# Designing a minibinder against a bacterial DUF559 domain-containing protein

Our target is a bacterial DUF559 domain-containing protein: MRRLVRPSREEQLSQLRSQTPAGSFQRRLLDVLGEGGYRLPDAAGKLIEAPACAVDFFYAPNVCVFCEGPAQDQQMEAARDRELHMALVQRGYRVLVIRCDQDIRSQLAQYPEVFGLPEGR

We start from this 70-residue minibinder: QQQKLTEEEEAELYEKAKKIFRNVAYQILKNGGGKIKISEADLKFLEKSAKVYDNPYFQDQYDFVKRLQQ

Folding the sequences together gives this model.
């Protein structure tokens, strides 16, 4: 049988962590998602080929999450990012940007349909 | 030893690779999917990253860029 065995949440988190660099804000975001009981991404570090784009986290069927910080705030870089993100949107993807220099949980709370709700109280 | 990076080094490698690939992606967007221009230094950096960092993300990026530079 060729069906994929569904990994446990712990196994999924471990696999995702192996696909993010230690010390990165991608890793920090992933750790908040895991520890807080949020929905985990379906992939980390996904390459979309049309339009060409490297996505930090992907939530099926169409949500592309980008982790960004001050280095991407230069005017030219920001303009290029906007054009690339618009190309994704035109192809039916949804684009979310999570900033490493802002509170992560506050940003996740804006998109509960993507990230879910934090672990209940 | 060759595969062991500090956390800071690993994060810097990842961010540099993202910057290089963003430039490639922008070229593809503007040229409608044609050939891209990438410096020899940037191509070698992506190749090195794919060899040093055991993560399919870097290998996929290198393979994709390699197909398009010609």
């Amino acid at each position: 049988m060729r069906r994929l065995v569904r990994p446990s949440r712990e196994e999924q988190l471990s696999q995702l962590r192996s696909q993010t660099p230690a010390g990165s804000f991608q890793r920090r975001l992933l750790d908040v998602l895991g520890e807080g009981g949020y929905r985990l991404p379906d992939a980390a570090g996904k390459l979309i080929e049309a339009p060409a784009c490297a996505v930090d986290f992907f939530y099926a069927p169409n949500v592309c999450v980008f982790c960004e910080g001050p280095a991407q705030d230069q005017q030219m870089e920001a303009a290029r990012d906007r054009e690339l993100h618009m190309a994704l949107v035109q192809r039916g993807y949804r684009v979310l940007v999570i900033r490493c220099d802002q509170d992560i949980r506050s940003q996740l709370a804006q998109y509960p349909e993507v990230f879910g709700l934090p672990e209940g109280r | 030893q060759q595969q062991k990076l500090t956390e800071e080094e690993e994060a810097e490698l990842y961010e540099k690779a993202k910057k290089i690939f963003r430039n490639v992606a922008y070229q593809i967007l503007k040229n409608g999917g044609g050939k891209i221009k990438i410096s020899e230094a940037d191509l070698k950096f992506l190749e090195k990253s794919a060899k040093v960092y055991d993560n399919p993300y870097f290998q996929d990026q290198y393979d994709f860029v390699k197909r398009l530079q010609q």

Every structure and binding outcome here is a computational prediction, not a measurement.

## 1. A11V/N55S

We begin with A11V/N55S. The binder's Ala11, in helix 1, rests against target Ser24, while its loop residue Asn55 touches target Gln19 and hydrogen-bonds to that residue's backbone. With these mutations, the binder is predicted to bind more avidly, and this variant becomes our reference, the design we build on and compare against.

Val11 covers target Gly23 as well as Ser24, Ser55 keeps a hydrogen bond to Gln19, and binder Tyr57 gains contact with target Lys46. Valine plausibly fills the space beside the glycine, though we cannot separate the two mutations.

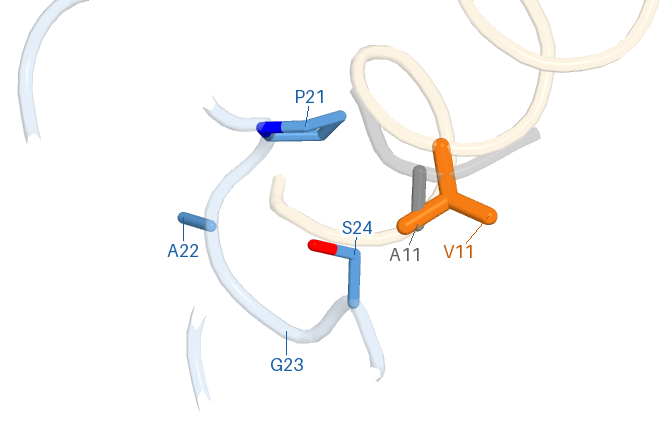
A11V near target Gly23 and Ser24, with the old side chain in gray, the new one in orange and target residues in blue. These views use one predicted model apiece and draw its polar contacts as dashes; the text goes by what most predictions agree on, which may be fewer bonds.

## 2. A25I/Y57H

Binder Ala25 sits against target Ala52 and Leu84, and Tyr57, in helix 3, lies across target Gly45, Lys46 and Ala54. For binding, A25I/Y57H is predicted to be detrimental, so we keep the reference.

Ile25 reaches target Cys53, but binder Phe21 loses that contact. His57 hydrogen-bonds to the target backbone at Ala44 and Gly45 while giving up Lys46 and Ala54. Crowding at 25 or lost nonpolar contact at 57 could be responsible.

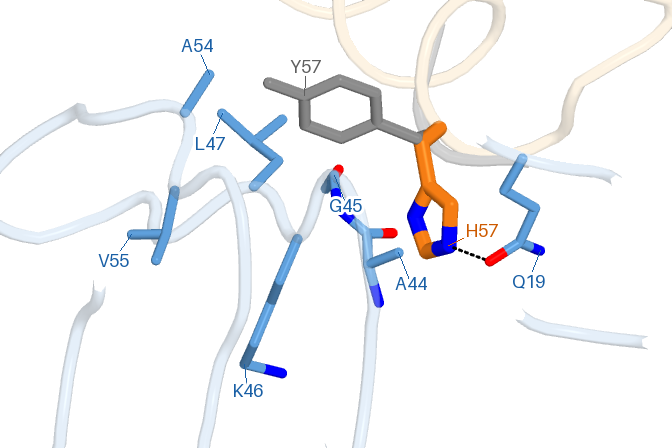
Y57H with target Ala44, Gly45, Lys46 and Ala54.

## 3. V11R/A25K

Binder Val11 covers target Gly23 and Ser24, and Ala25 faces target Ala52 and Leu84. Here we model V11R/A25K, and it appears to impair predicted binding severely. We discard it.

The binder can no longer be placed reliably, so we have no new contacts to read. Long, charged side chains probably fit poorly in one or both of these snug sites.

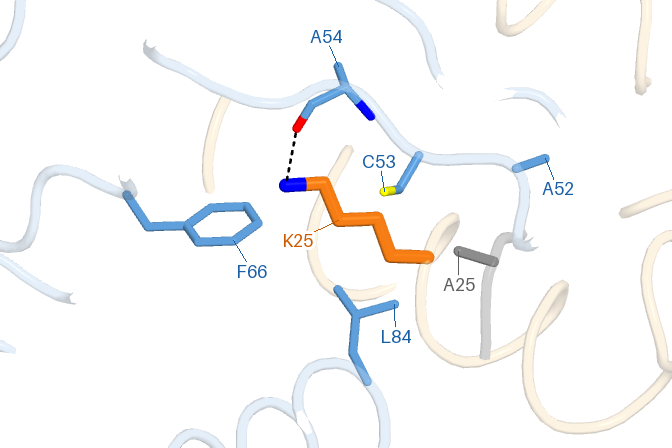
A25K with target Ala52, Cys53 and Leu84.

## 4. E7Y/Y53V

Binder Glu7 touches target Ala22. Binder Tyr53, in helix 2, meets target Pro21 and hydrogen-bonds to the backbone of Thr20. For E7Y/Y53V, predicted affinity is lower than the reference's, and we leave it behind.

Tyr7 still touches only Ala22, and Val53 makes no lasting contact. Binder Glu10 also loses its hydrogen bond to the Ala22 backbone, and Tyr57 leaves target Lys46. Valine's poor fit to helices may contribute, but the cause is uncertain.

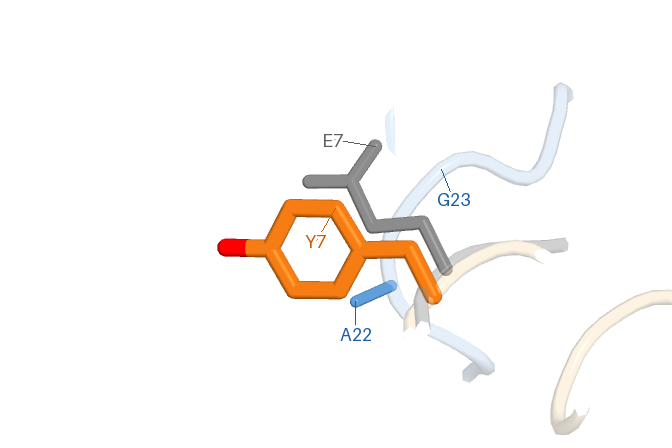
E7Y beside target Ala22 and Gly23.

## 5. Y14H/Y26R/K30Q

All three mutations fall in the binder's helix 1. Tyr14 contacts target Pro21 and Gln26, Tyr26 lies against target Arg80 and Glu83 and hydrogen-bonds to the latter, and Lys30 forms a salt bridge with that same glutamate. The prediction for Y14H/Y26R/K30Q is a decline, so the reference stands.

His14 keeps only Pro21, and Gln30 loses the salt bridge. Arg26 pairs with Glu83 but brings its positive charge close to Arg80. That repulsion and the missing Lys30 bridge are plausible costs.

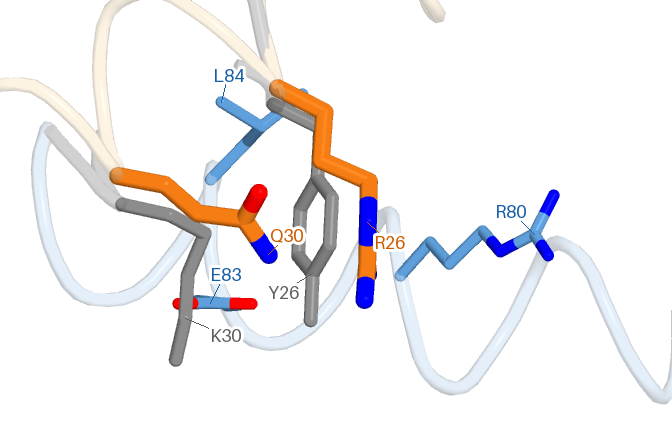
Y26R and K30Q with target Arg80, Glu83 and Leu84.

## 6. V11I/F21Q

Binder Val11 sits on target Gly23 and Ser24, while Phe21 spans target Leu47, Cys53 and Ala54. When we model V11I/F21Q, the complex is greatly destabilized, and we drop the pair.

Ile11 preserves valine's contacts, whereas Gln21 retains only Ala54, and binder Tyr57 loses target Lys46. The likelier culprit is the polar amide replacing a ring on this hydrophobic patch, though neither mutation is tested alone.

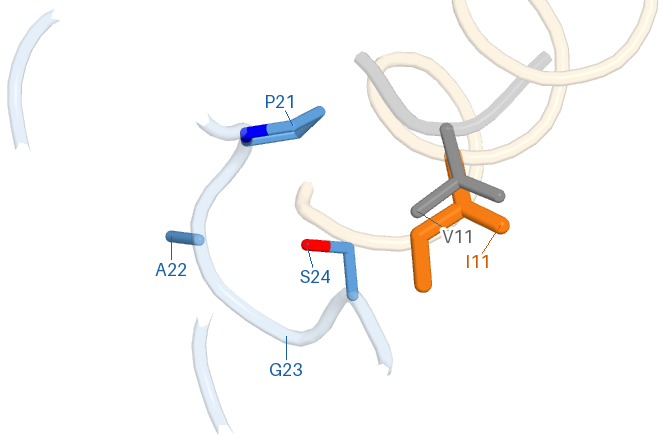
V11I with target Pro21, Ala22, Gly23 and Ser24.

## 7. Y57F/F64L

Now to the binder's helix 3, where Tyr57 covers target Gly45, Lys46 and Ala54, and Phe64 covers target Leu47, Glu49 and Ala52. With Y57F/F64L, the binder is expected to hold the target more tightly. This becomes the reference.

Phe57 keeps all of tyrosine's contacts, Leu64 only grazes Leu47 and Ala52, and binder Leu29 gains target Ala87. Removing the hydroxyl at 57 may spare the cost of partly burying a polar group.

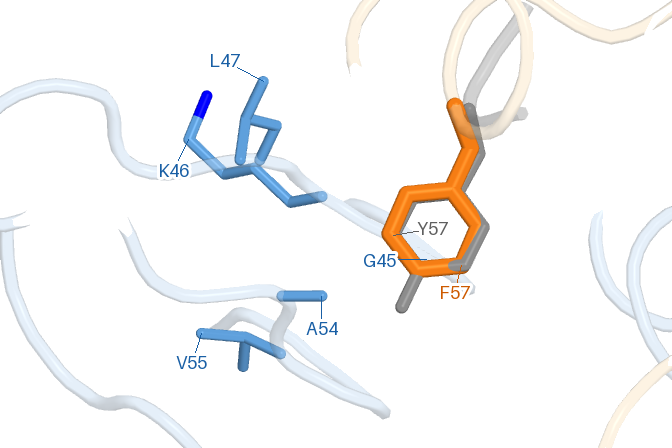
Y57F with target Gly45, Lys46 and Ala54.

## 8. Y26W/G34A/Q61L

Binder Tyr26 leans on target Arg80 and hydrogen-bonds to Glu83. The binder's loop residue Gly34 has no regular partner, and its Gln61 brushes target Leu47 and Ala54. Y26W/G34A/Q61L is predicted to be highly detrimental, so we set it aside.

Trp26 keeps both neighbors but loses the hydrogen bond. Ala34 stays off the interface, and Leu61 brushes only Leu47. Binder Phe21 gains target Ala52 as Ile28 loses it. The missing bond could matter, as could strain in a loop deprived of its glycine.

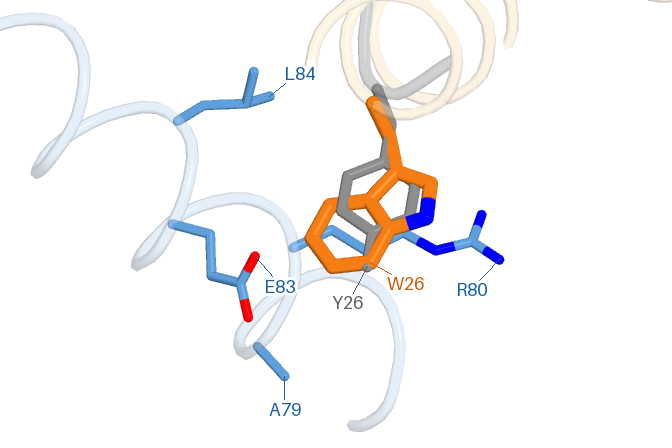
Y26W with target Arg80, Glu83 and Leu84.

## 9. Q3E/L64F

Binder Gln3 is off the interface, and Leu64 lightly touches target Leu47 and Ala52. We model Q3E/L64F, and it appears to leave predicted binding unaffected. The reference stays.

Glu3 finds no partner. Phe64 again covers target Leu47, Glu49 and Ala52, while binder Leu29 loses target Ala87. Either hydrophobic residue seems to serve at 64, which points toward Phe57 as the source of the gain in step 7.

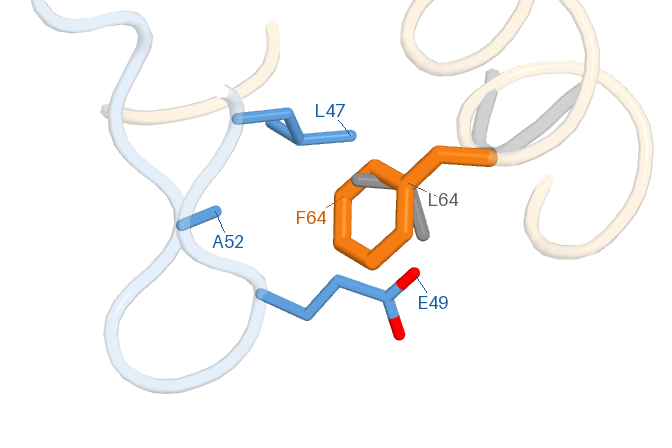
L64F with target Leu47, Glu49 and Ala52.

## 10. R22N/S55Y

Binder Arg22 forms salt bridges with target Glu77 and Asp81, and binder Ser55 hydrogen-bonds to target Gln19. For R22N/S55Y, predicted affinity is similar to the reference's, and we do not carry it forward.

Asn22 only skims target Arg80, Asp81 and Leu84, and Tyr55 rests against Gln19 without the hydrogen bond. Perhaps those salt bridges add little because water competes for the charges, or perhaps the two mutations offset each other.

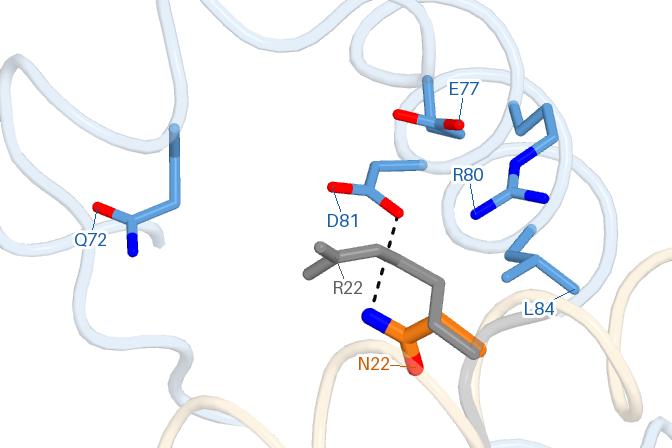
R22N with target Glu77, Arg80, Asp81 and Leu84.

## 11. E15D/L64A

Binder Glu15 grazes target Gln26 and Gln72, and Leu64 grazes target Leu47 and Ala52. The prediction for E15D/L64A is a steep decline, so we keep the reference.

Asp15 falls out of contact, Ala64 just reaches Leu47, and binder Asp60 loses its own contact with that leucine. Alanine may be too small to shield this hydrophobic surface, and aspartate may also weaken helix 1.

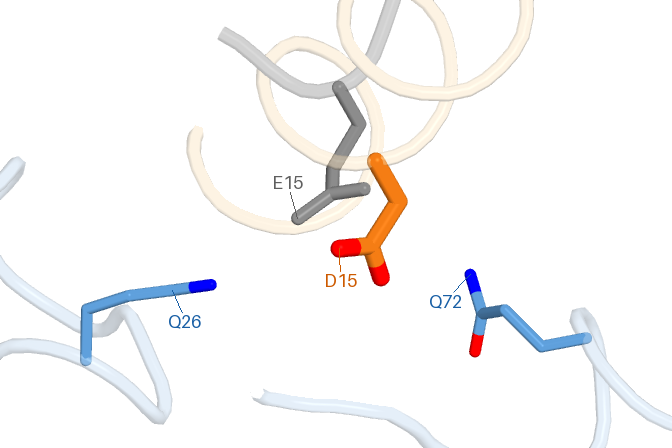
E15D with target Gln26 and Gln72.

## 12. Y14L/E15H

Binder Tyr14 meets target Pro21 and Gln26, and its neighbor Glu15 has only light contact with target Gln26 and Gln72. When we model Y14L/E15H, the complex is about as stable as before, and the reference is unchanged.

Leu14 keeps Pro21 alone, and His15 has no lasting partner. The contacts with both glutamines therefore look dispensable.

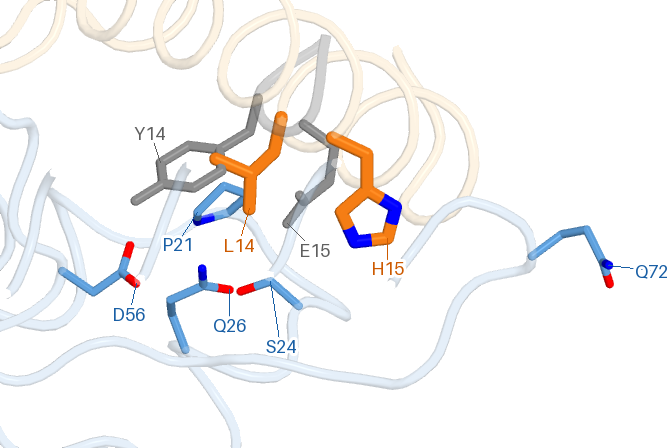
Y14L and E15H with target Pro21, Gln26 and Gln72.

## 13. Y26V/L64E

Binder Tyr26 engages target Arg80 and Glu83, while Leu64 lies at the edge of target Leu47 and Ala52. With Y26V/L64E, the binder is predicted to bind far less avidly, and we reject the pair.

Val26 keeps Arg80 but loses Glu83, and Glu64 only skims Ala52. Helix 1 contacts also change: binder Ala25 trades target Leu84 for Cys53, Leu29 gains target Pro51, and Glu10 loses its hydrogen bond. Both mutations are suspect, since one removes a hydrogen bond and the other puts an acid by a hydrophobic patch near target Glu49.

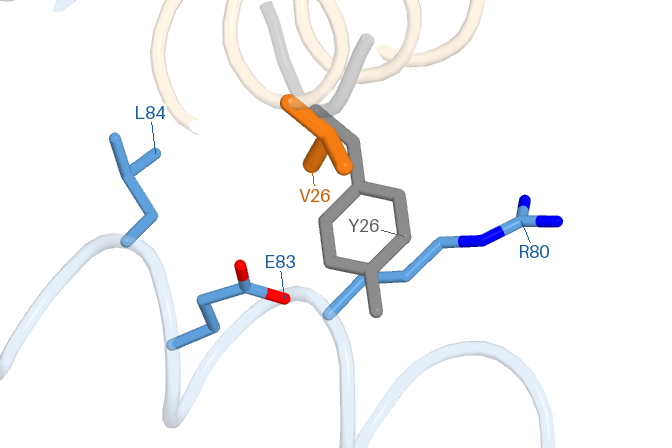
Y26V with target Arg80, Glu83 and Leu84.

## 14. E10L/R22Y

Binder Glu10 hydrogen-bonds to the backbone of target Ala22, and binder Arg22 pairs with target Glu77 and Asp81. E10L/R22Y is predicted to be neutral for binding, so we stay with the reference.

Leu10 brushes target Pro21, and Tyr22 brushes target Ala54, Phe66, Asp81 and Leu84. Again the salt bridges disappear at no evident cost, suggesting that position 22 is tolerant.

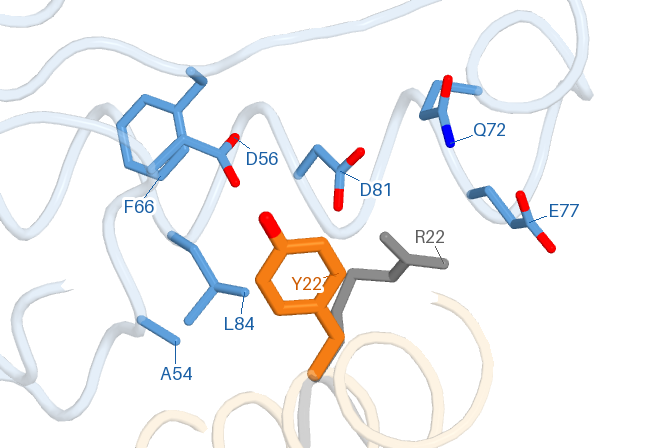
R22Y with target Ala54, Phe66, Glu77, Asp81 and Leu84.

## 15. E15T/D60L

Binder Glu15 sits just within reach of target Gln26 and Gln72, and binder Asp60 rests against target Leu47. We model E15T/D60L, and computed binding appears unaltered. We do not adopt it.

Thr15 loses touch with the target, Leu60 only grazes Leu47, and binder Glu10 gains contact with target Pro21. Leucine might seem the natural partner for Leu47, but from position 60 it apparently covers too little to help.

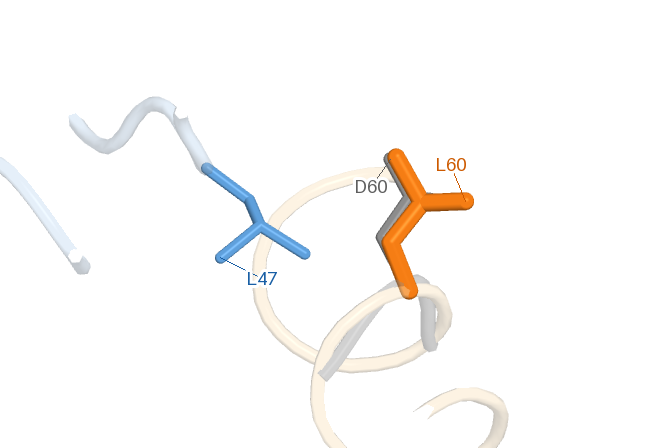
D60L beside target Leu47.

## 16. K19R/E40K/Y53L

In the reference, binder Lys19 lightly touches target Glu77, Glu40 in helix 2 is off the interface, and Tyr53 now only grazes target Pro21. For K19R/E40K/Y53L, predicted affinity is higher, and this becomes the reference.

None of the new residues holds a lasting contact with the target. Binder Glu10 gains target Pro21 and loses its hydrogen bond to Ala22. The contacts do not explain the gain, which might arise within the binder's own fold.

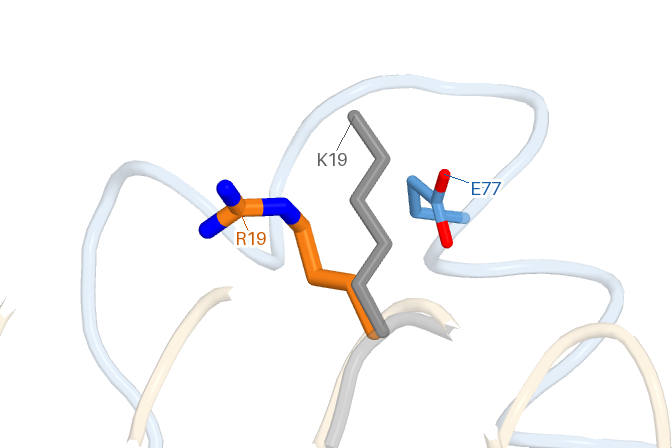
K19R with target Glu77.

## 17. S49A/L64F

Binder Ser49, in helix 2, is off the interface, and Leu64 now rests against target Leu47. The prediction for S49A/L64F is no real departure from the reference, which we keep.

Ala49 makes no regular contact, while Phe64 covers target Leu47, Glu49 and Ala52. Binder Ala25 gains Ala52 as Ile28 loses it, and Glu10 leaves target Pro21. Leucine and phenylalanine again look interchangeable at 64.

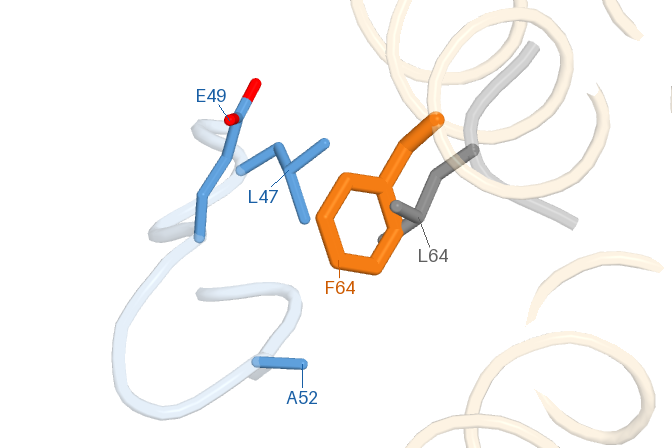
L64F with target Leu47, Glu49 and Ala52.

## What this target wants from a binder

Our best design comes from step 16 and carries A11V/K19R/E40K/Y53L/N55S/Y57F/F64L. It is predicted to bind far better than the starting design, with a confidently modeled interface.

Its sequence is: QQQKLTEEEEVELYEKAKRIFRNVAYQILKNGGGKIKISKADLKFLEKSAKVLDSPFFQDQYDLVKRLQQ

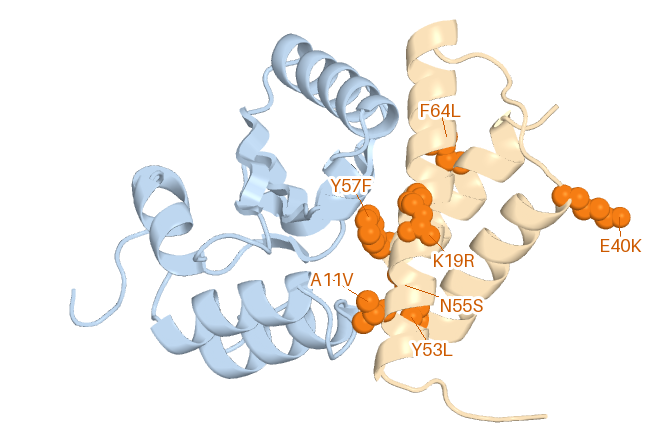
The final complex, with the target in pale blue, the binder in pale orange and side chains that differ from the start as orange spheres.

Because the mutations come in groups, each preference is an inference. The predictions favor a hydrophobic center over target Leu47, Ala52, Cys53, Ala54 and Leu84. On the binder, that means phenylalanine at 21 and 57, leucine or phenylalanine at 64, and a small alanine at 25, flanked by Ile28 and Leu29. Valine at 11 suits the target's Gly23 and Ser24.

At the polar edge, the predictions favor keeping binder Tyr26, which lies along target Arg80 and hydrogen-bonds to Glu83. Every variant that replaces it is predicted to bind worse. Binder Lys18, Lys30 and Arg67 form salt bridges with target Asp56, Glu83 and Glu49, respectively, though their individual worth is untested. Binder positions 10, 14, 22, 55 and 60 appear more forgiving.

The predictions argue against long, charged side chains at 11 and 25, a polar residue at 21, and a tiny or acidic one at 64. They also give no reason to add bulk for its own sake, since covering more of this target does not reliably improve modeled binding.